# Nanobody variants against an organomercurial lyase

The target is an organomercurial lyase from Actinomycetes, or possibly one domain of that protein.

Target sequence: MQITVLTVPGCPNAPLARQRVTAALAGRHAEVDLVEVHDQAQAVEFGMTGSPTILLDGVDPLADEGAVPSVSCRLYRDEDGAVAGAPSVAALREALGGSGRPEQVAPGD

Starting nanobody (VHH) sequence: QGQLVESGGGLVQPGGSLRLSCADAGSILNGPYMAWYRQAPGKERELVARIILRGRTEYADFVKGRFTISRDNAKSTLYLQMNSLKPEDTAMYYCARERITWDEPYTYWGQGTRVTVSA

A model of the two together, with the target as the first chain:
């Protein structure tokens, strides 16, 4: 599985995204790559609909209908209505594998 | 052995064309940054072309429209189409998978394929 984290340079929510992606993986091996997006043209080309955007195998699993490419901050709402600058761990876990998540495999490498 | 393996190099006359390919035996070509570099005798290795995700390409100034980087839609193969070759393009050409991560950046290198352009 390949995870791409799209951010603008200096995105204040990048640490939160790192924390939550790491937690959602729960020790599973995944290739994580960072891509900086510098302007609107790149946001269109790379599929960033606000910073941060998380792509799983090239697809944004949390995209809202009608979302447009943007270099602005992206806000995420969880099931309790709380708003944050990155997807919740629960949302990321659902996107990564759906049900049966607690099963863990020792890291390969 | 998880290594990138280049092919398609060889001897060609000036003005000729070659298509370089980079095969991935271990899923290394599975990320957003892929590139071709070259190293001529007595010179430092230099970027030739980079492709970012599926769309953004970057070329060194010396390419001047002669080369095109692309990747297979299956995402396991990287290509460099080289047209209008000049003797100055003689070099060892390397495929690269560039990783930018939360930790230290790292590049996976291939073994290289030799391109010789001579009259």
């Amino acid at each position: 599985m390949q995870i791409t984290v799209l951010t603008v340079p200096g995105c204040p929510n990048a640490p939160l995204a790192r924390q939550r992606v790491t937690a959602a993986l729960a020790g599973r091996h995944a290739e994580v790559d960072l891509v900086e997006v510098h302007d609107q043209a790149q946001a269109v080309e790379f599929g960033m609909t606000g910073s941060p955007t998380i792509l799983l195998d090239g697809v944004d699993p949390l995209a809202d209908e009608g979302a447009v490419p943007s270099v602005s901050c992206r806000l995420y709402r969880d099931e309790d209505g709380a708003v944050a600058g990155a997807p919740s761990v629960a949302a990321l876990r659902e996107a990564l594998g759906g049900s049966g998540r607690p099963e863990q495999v020792a890291p390969g490498d | 052995q998880g290594q990138l393996v280049e092919s398609g190099g060889g001897l060609v006359q000036p003005g000729g064309s070659l298509r370089l390919s980079c095969a991935d035996a271990g899923s290394i070509l599975n990320g957003p940054y892929m590139a071709w570099y070259r190293q001529a005798p007595g010179k430092e290795r230099e970027l030739v072309a980079r492709i970012i995700l599926r769309g953004r390409t970057e070329y060194a100034d010396f390419v001047k429209g002669r080369f095109t980087i692309s990747r297979d839609n299956a995402k396991s193969t990287l290509y460099l189409q080289m047209n209008s070759l000049k003797p100055e393009d003689t070099a060892m050409y390397y495929c690269a998978r560039e990783r930018i991560t939360w930790d230290e950046p790292y590049t996976y290198w291939g073994q290289g394929t030799r391109v010789t352009v001579s009259a």

The site on the target combines strand residues (Q2, T4 to L6, and E31 to V35) with helical ones (A17, R18, V21, T22, Q42, E45 and F46). Numbering runs sequentially along each chain and follows no antibody scheme.

All structures here are predicted, and every binding outcome is computed from them, not measured. Each variant is built on the incumbent, the best design up to that point, and compared with it.

## P32G

Binder P32, in CDR1, rests against target D33 and V35. With glycine there, the variant is expected to be a much weaker binder, and the incumbent stays. The nanobody has no reliable placement on the target. Glycine removes both the ring's contact surface and its restraint on the backbone, and either loss could matter.

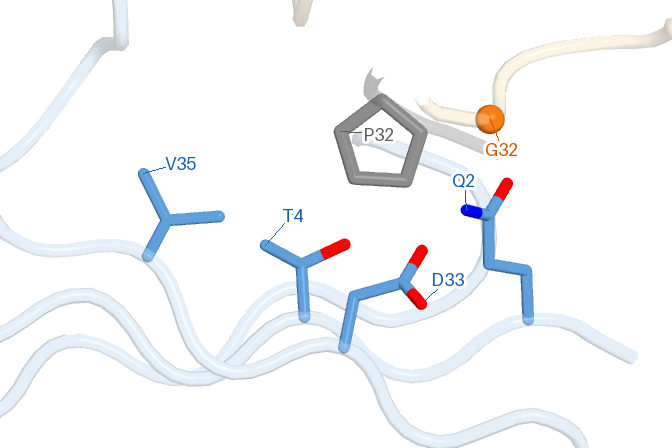
P32G near target Q2, T4, D33 and V35, with the old side chain in gray, the new one in orange and target residues in blue. Only one of the repeated predictions is pictured each time, with dashes for its possible hydrogen bonds; only those that persist from model to model count as bonds in the text.

## R56K+E98R

Binder R56, in CDR2, lies against target F46, while binder E98, in CDR3, only grazes target D33. The pair is expected to give a weaker binder and is dropped. No dependable complex is predicted. The charge reversal at 98 puts three arginines in a row and may disturb CDR3, but its effect cannot be separated from the lysine's.

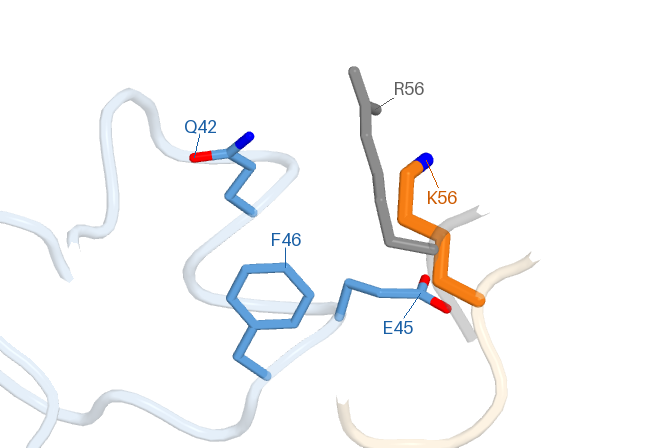
R56K beside target Q42, E45 and F46.

## N30S+R56S

Serine replaces both binder N30, a CDR1 residue that brushes target Q2 and E31, and binder R56, which leans on target F46. This variant is expected to be a stronger binder and becomes the incumbent. Binder S56 keeps the F46 contact and adds a backbone hydrogen bond to target E45, while binder S30 skims only target Q2. The added bond is a plausible reason, although neither mutation is tested alone.

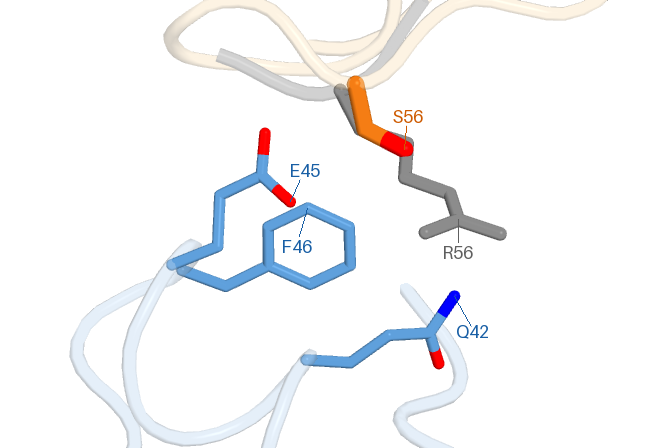
R56S with target Q42, E45 and F46.

## S30G+L53Q+Y108N

Binder L53, in CDR2, sits against target V35 and F46. Binder S30 and Y108, the latter in CDR3, make marginal contact with target Q2 and E31 respectively. A much weaker binder is expected, so none of the three mutations is kept. The model cannot place the variant with confidence. A polar glutamine facing two hydrophobic side chains is the likeliest problem, though the other changes may contribute.

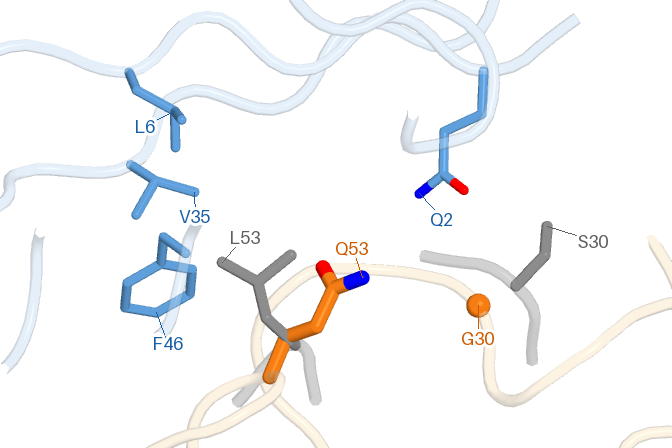
L53Q and S30G with target Q2, L6, V35 and F46.

## I52L

Binder I52, another CDR2 neighbor of target F46, is exchanged for its isomer leucine. The variant is expected to be a much weaker binder, and isoleucine remains. No convincing binding geometry emerges. Since size and hydrophobicity hardly change, shape probably matters: branching next to the backbone may suit the fit against F46 or support the loop.

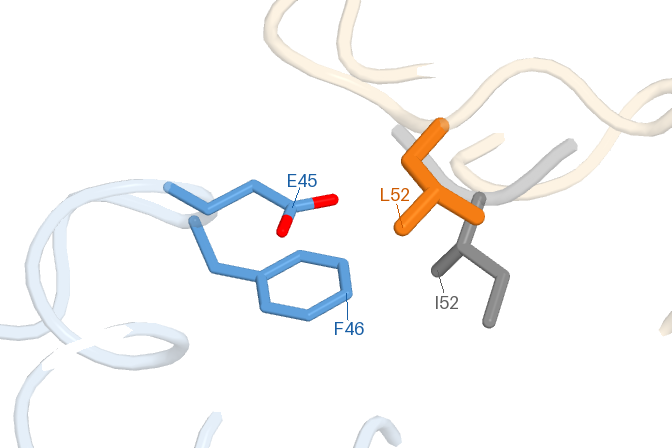
I52L next to target E45 and F46.

## G31T+G55H+W102E

Binder W102, in CDR3, nestles among target V5, R18, V21, V32 and L34. Binder G31 (CDR1) just reaches target Q2, and binder G55 (CDR2) just reaches target E45. Together the mutations are expected to make a far weaker binder, and they are discarded. The variant's position on the target is uncertain. Putting a charge into a largely hydrophobic pocket is probably costly, and replacing the glycines could also strain their loops.

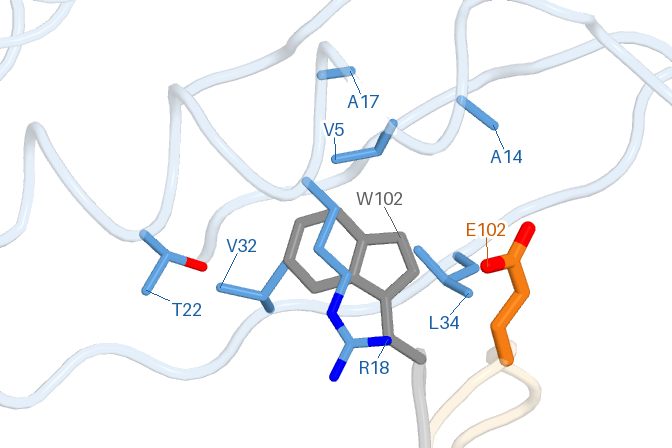
W102E, laid onto the incumbent's pose, among target V5, R18, V32 and L34.

## L53D

Aspartate takes the place of binder L53, which contacts target V35 and F46. The expected result is a much weaker binder, so leucine is retained. The prediction yields no trustworthy complex. A short, charged side chain is likely a poor cover for this hydrophobic patch, and nearby target E45 may repel it.

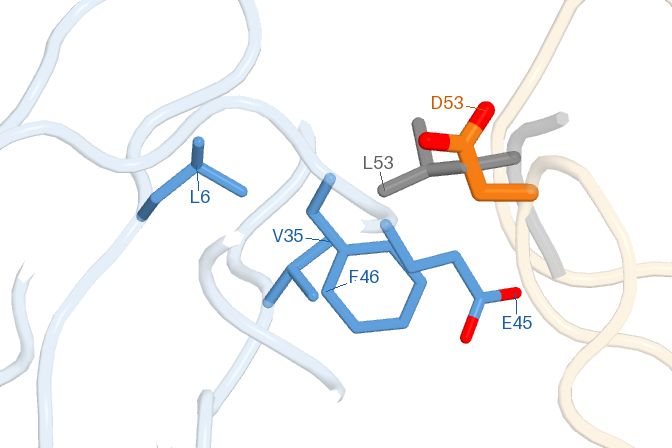
L53D facing target L6, V35, E45 and F46.

## S30T

Binder S30, in faint contact with target Q2, gains a methyl group by becoming threonine. This variant is expected to be a weaker binder, and serine stays. Binder T30 has no consistent contact with the target. Losing so marginal a contact does little to explain the result.

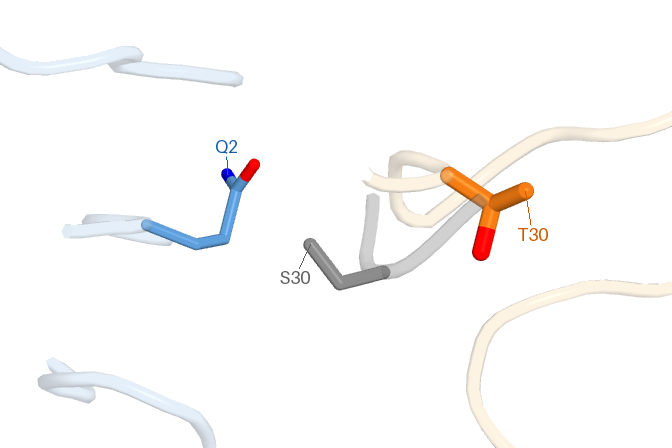
S30T near target Q2.

## L53F+R99K+T101A

Binder R99, in CDR3, lies along target E31, hydrogen-bonds to the backbone of target V32 and forms a salt bridge with target D33. Binder L53 meets target V35 and F46, and binder T101 grazes target V32 and L34. With all three replaced, the nanobody is expected to be a much weaker binder, and the incumbent holds. Its binding mode is unresolved. Lysine keeps the charge but may be unable to serve several partners as arginine does, and phenylalanine may crowd CDR2.

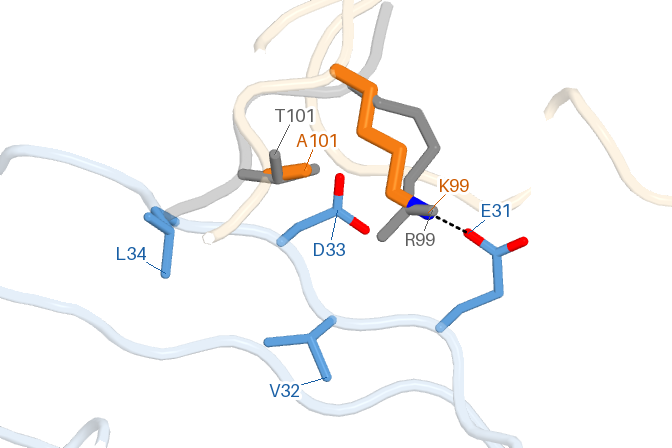
R99K and T101A along target E31, V32, D33 and L34.

## P32W

In the incumbent, binder P32 touches target T4, D33 and V35. Tryptophan at this position is expected to give a much weaker binder and is not adopted. There is no reliable complex to inspect. With glycine also faring badly, the position seems to call for proline's compact, rigid ring.

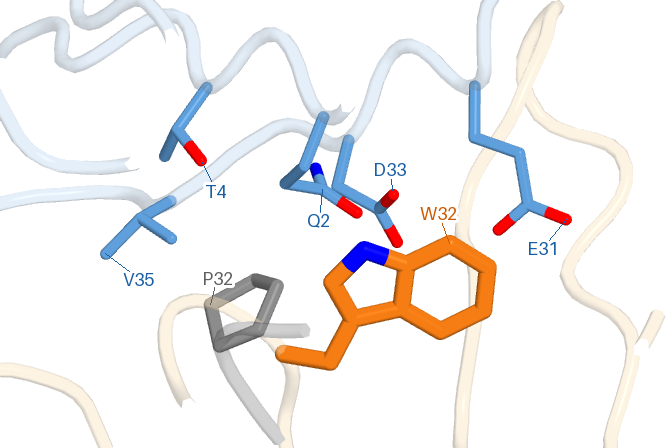
P32W, laid onto the incumbent's pose, near target T4, D33 and V35.

## S56R+R97K

Binder S56 has its backbone hydrogen bond to target E45 and its contact with target F46. Binder R97, in CDR3, hydrogen-bonds to target Q2 and forms salt bridges with target E31 and D33. The variant is expected to be a far weaker binder, and both mutations are set aside. It finds no well-defined position on the target. Because the starting design forms a modelled interface with R56, suspicion falls more on K97, whose single amine may not span the partners that arginine reaches.

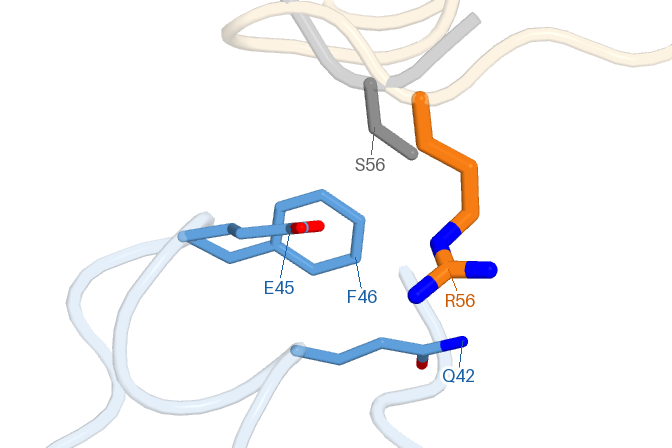
S56R beside target Q42, E45 and F46.

## W102D

Binder W102, which contacts target V5, R18, V21, V32 and L34, changes alone to aspartate. A much weaker binder is expected, and tryptophan is kept. The model offers no credible arrangement of the two proteins. Any attraction between aspartate and target R18 apparently fails to make up for taking a large ring out of the hydrophobic pocket.

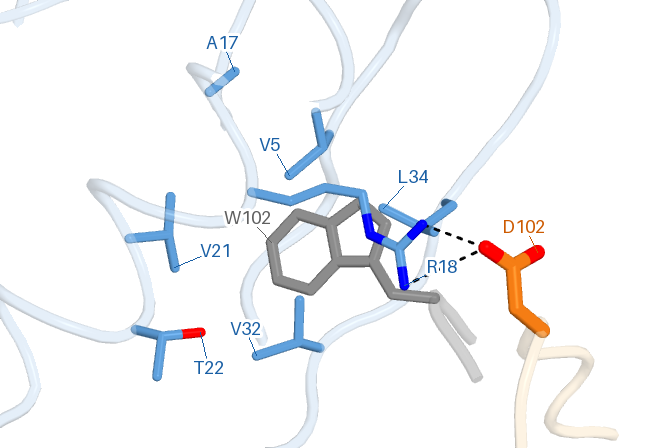
W102D among target V5, R18, V21, V32 and L34.

## E98D

Binder E98, which only brushes target D33, is shortened by one methylene group. The variant is expected to be a weaker binder and does not replace the incumbent. Binder D98 keeps the faint contact, but its neighbors change: binder T101 gains a hydrogen bond to the backbone of target V32, and binder R97 loses its salt bridge with target E31. The lost bridge may outweigh the new bond, suggesting that E98 helps to position the loop around it.

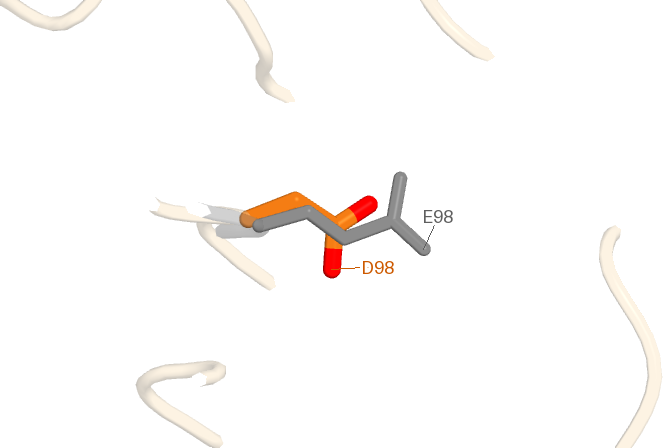
E98D, with no target residue close enough to be drawn.

## G31H+W102L

Histidine replaces binder G31, at the fringe of target Q2, and leucine replaces binder W102 in the pocket between the target's helix and strands. The combination is expected to be a much weaker binder and is rejected. Its placement is again in doubt. Leucine is hydrophobic but may be too small for the pocket, although the added bulk at 31 could also be responsible.

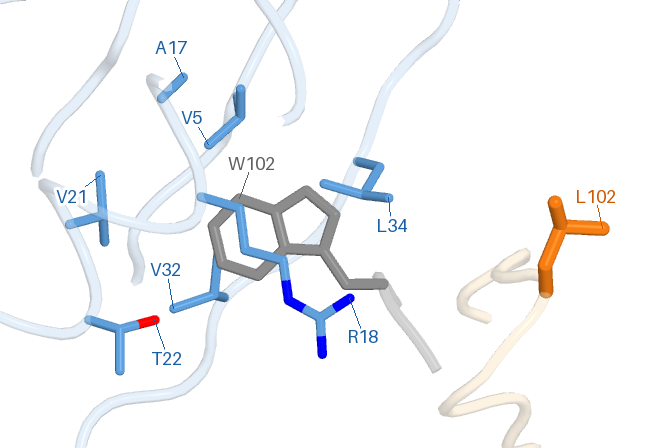
W102L, laid onto the incumbent's pose, among target V5, R18, V21, V32 and L34.

## R99K+D103S+Y108F

All three mutations fall in CDR3. Binder R99 engages target E31, V32 and D33, binder D103 forms a salt bridge with target R18, and binder Y108 skims target E31. The incumbent stands, as this variant is expected to be a much weaker binder. No new contacts can be assigned with confidence. Serine cannot form the salt bridge, and lysine may hold the strand less well than arginine, but the share of each mutation is unknown.

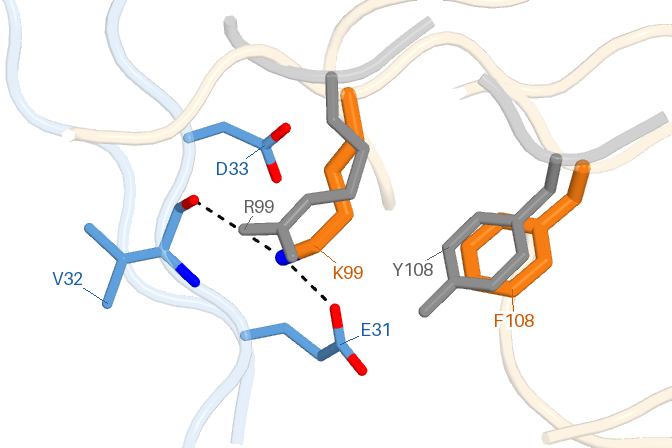
R99K and Y108F near target E31, V32 and D33.

## S56Y

Tyrosine replaces binder S56, which touches target F46 and makes a backbone hydrogen bond to target E45. A stronger binder is expected, and this variant becomes the incumbent. Binder Y56 lies against both Q42 and F46 of the target, while the backbone bond is no longer seen. The broad aromatic ring probably covers enough of this helix to more than repay that loss.

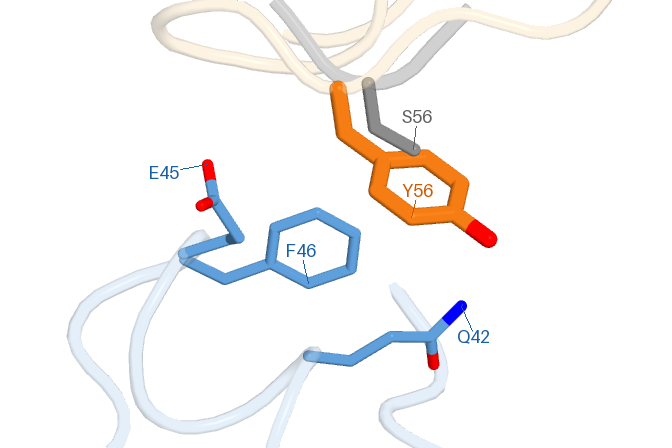
S56Y with target Q42, E45 and F46.

## Y33I+G55S+I100M

Binder Y33, in CDR1, rests on target V35, and binder G55 has no steady partner in the incumbent. Binder I100, in CDR3, shares a backbone-to-backbone hydrogen bond with target L34. The variant is expected to be a stronger binder, and all three mutations are carried forward.

Binder I33 still meets target V35, and binder S55 gains a hydrogen bond to target E45. Binder M100 keeps the backbone bond and also settles against target L34, while binder R99 no longer lies along target E31. The new polar and hydrophobic contacts could both help, but no single mutation can be credited.

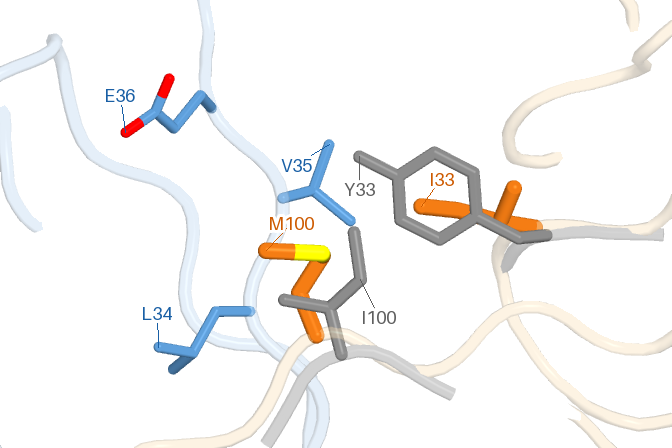
I100M and Y33I beside target L34, V35 and E36.

## The best design and what the target favors

The best design carries N30S+Y33I+G55S+R56Y+I100M relative to the start, and it is expected to be a much stronger binder than the starting nanobody. Its interface is predicted with confidence. In this complex, binder Y56 also hydrogen-bonds to target Q42 and touches target E45.

Final sequence: QGQLVESGGGLVQPGGSLRLSCADAGSILSGPIMAWYRQAPGKERELVARIILRSYTEYADFVKGRFTISRDNAKSTLYLQMNSLKPEDTAMYYCARERMTWDEPYTYWGQGTRVTVSA

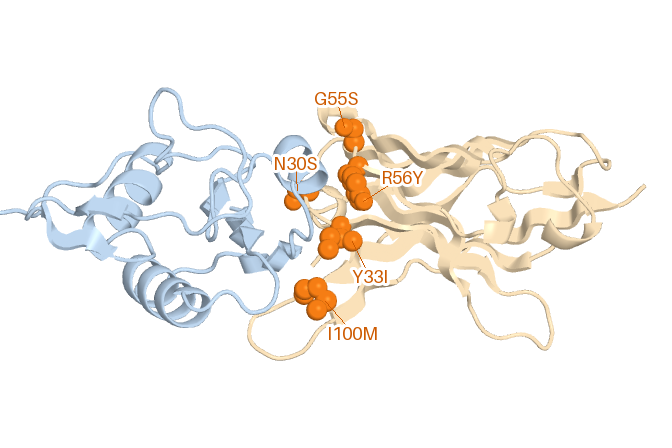
The whole final complex, with the target in pale blue, the binder in pale orange and side chains that differ from the start as orange spheres.

The predictions favor a CDR3 that follows the target's E31 to L34 strand and fills the adjoining hydrophobic pocket. That means arginines at binder positions 97 and 99 for the strand's acidic side chains, a backbone hydrogen bond from position 100, and tryptophan at 102. Binder D103 pairs with target R18. The case for R97, R99 and D103 rests on their contacts and on variants with several mutations.

Around target V35 and F46, the predictions favor closely fitting hydrophobic residues on the binder: proline at 32, isoleucine at 52 and leucine at 53, with either isoleucine or tyrosine at 33. Against the target's Q42 to F46 helix, tyrosine is the preferred residue among those tried at binder position 56. Serine at 55 and methionine at 100 add contacts that may help.

The changes to avoid, by these predictions, are acidic side chains at binder positions 53 and 102, glycine or a bulky ring at 32, and probably lysine in place of the CDR3 arginines. Conservative swaps also deserve caution, since I52L, E98D and S30T are each expected to give a weaker binder, I52L by a wide margin.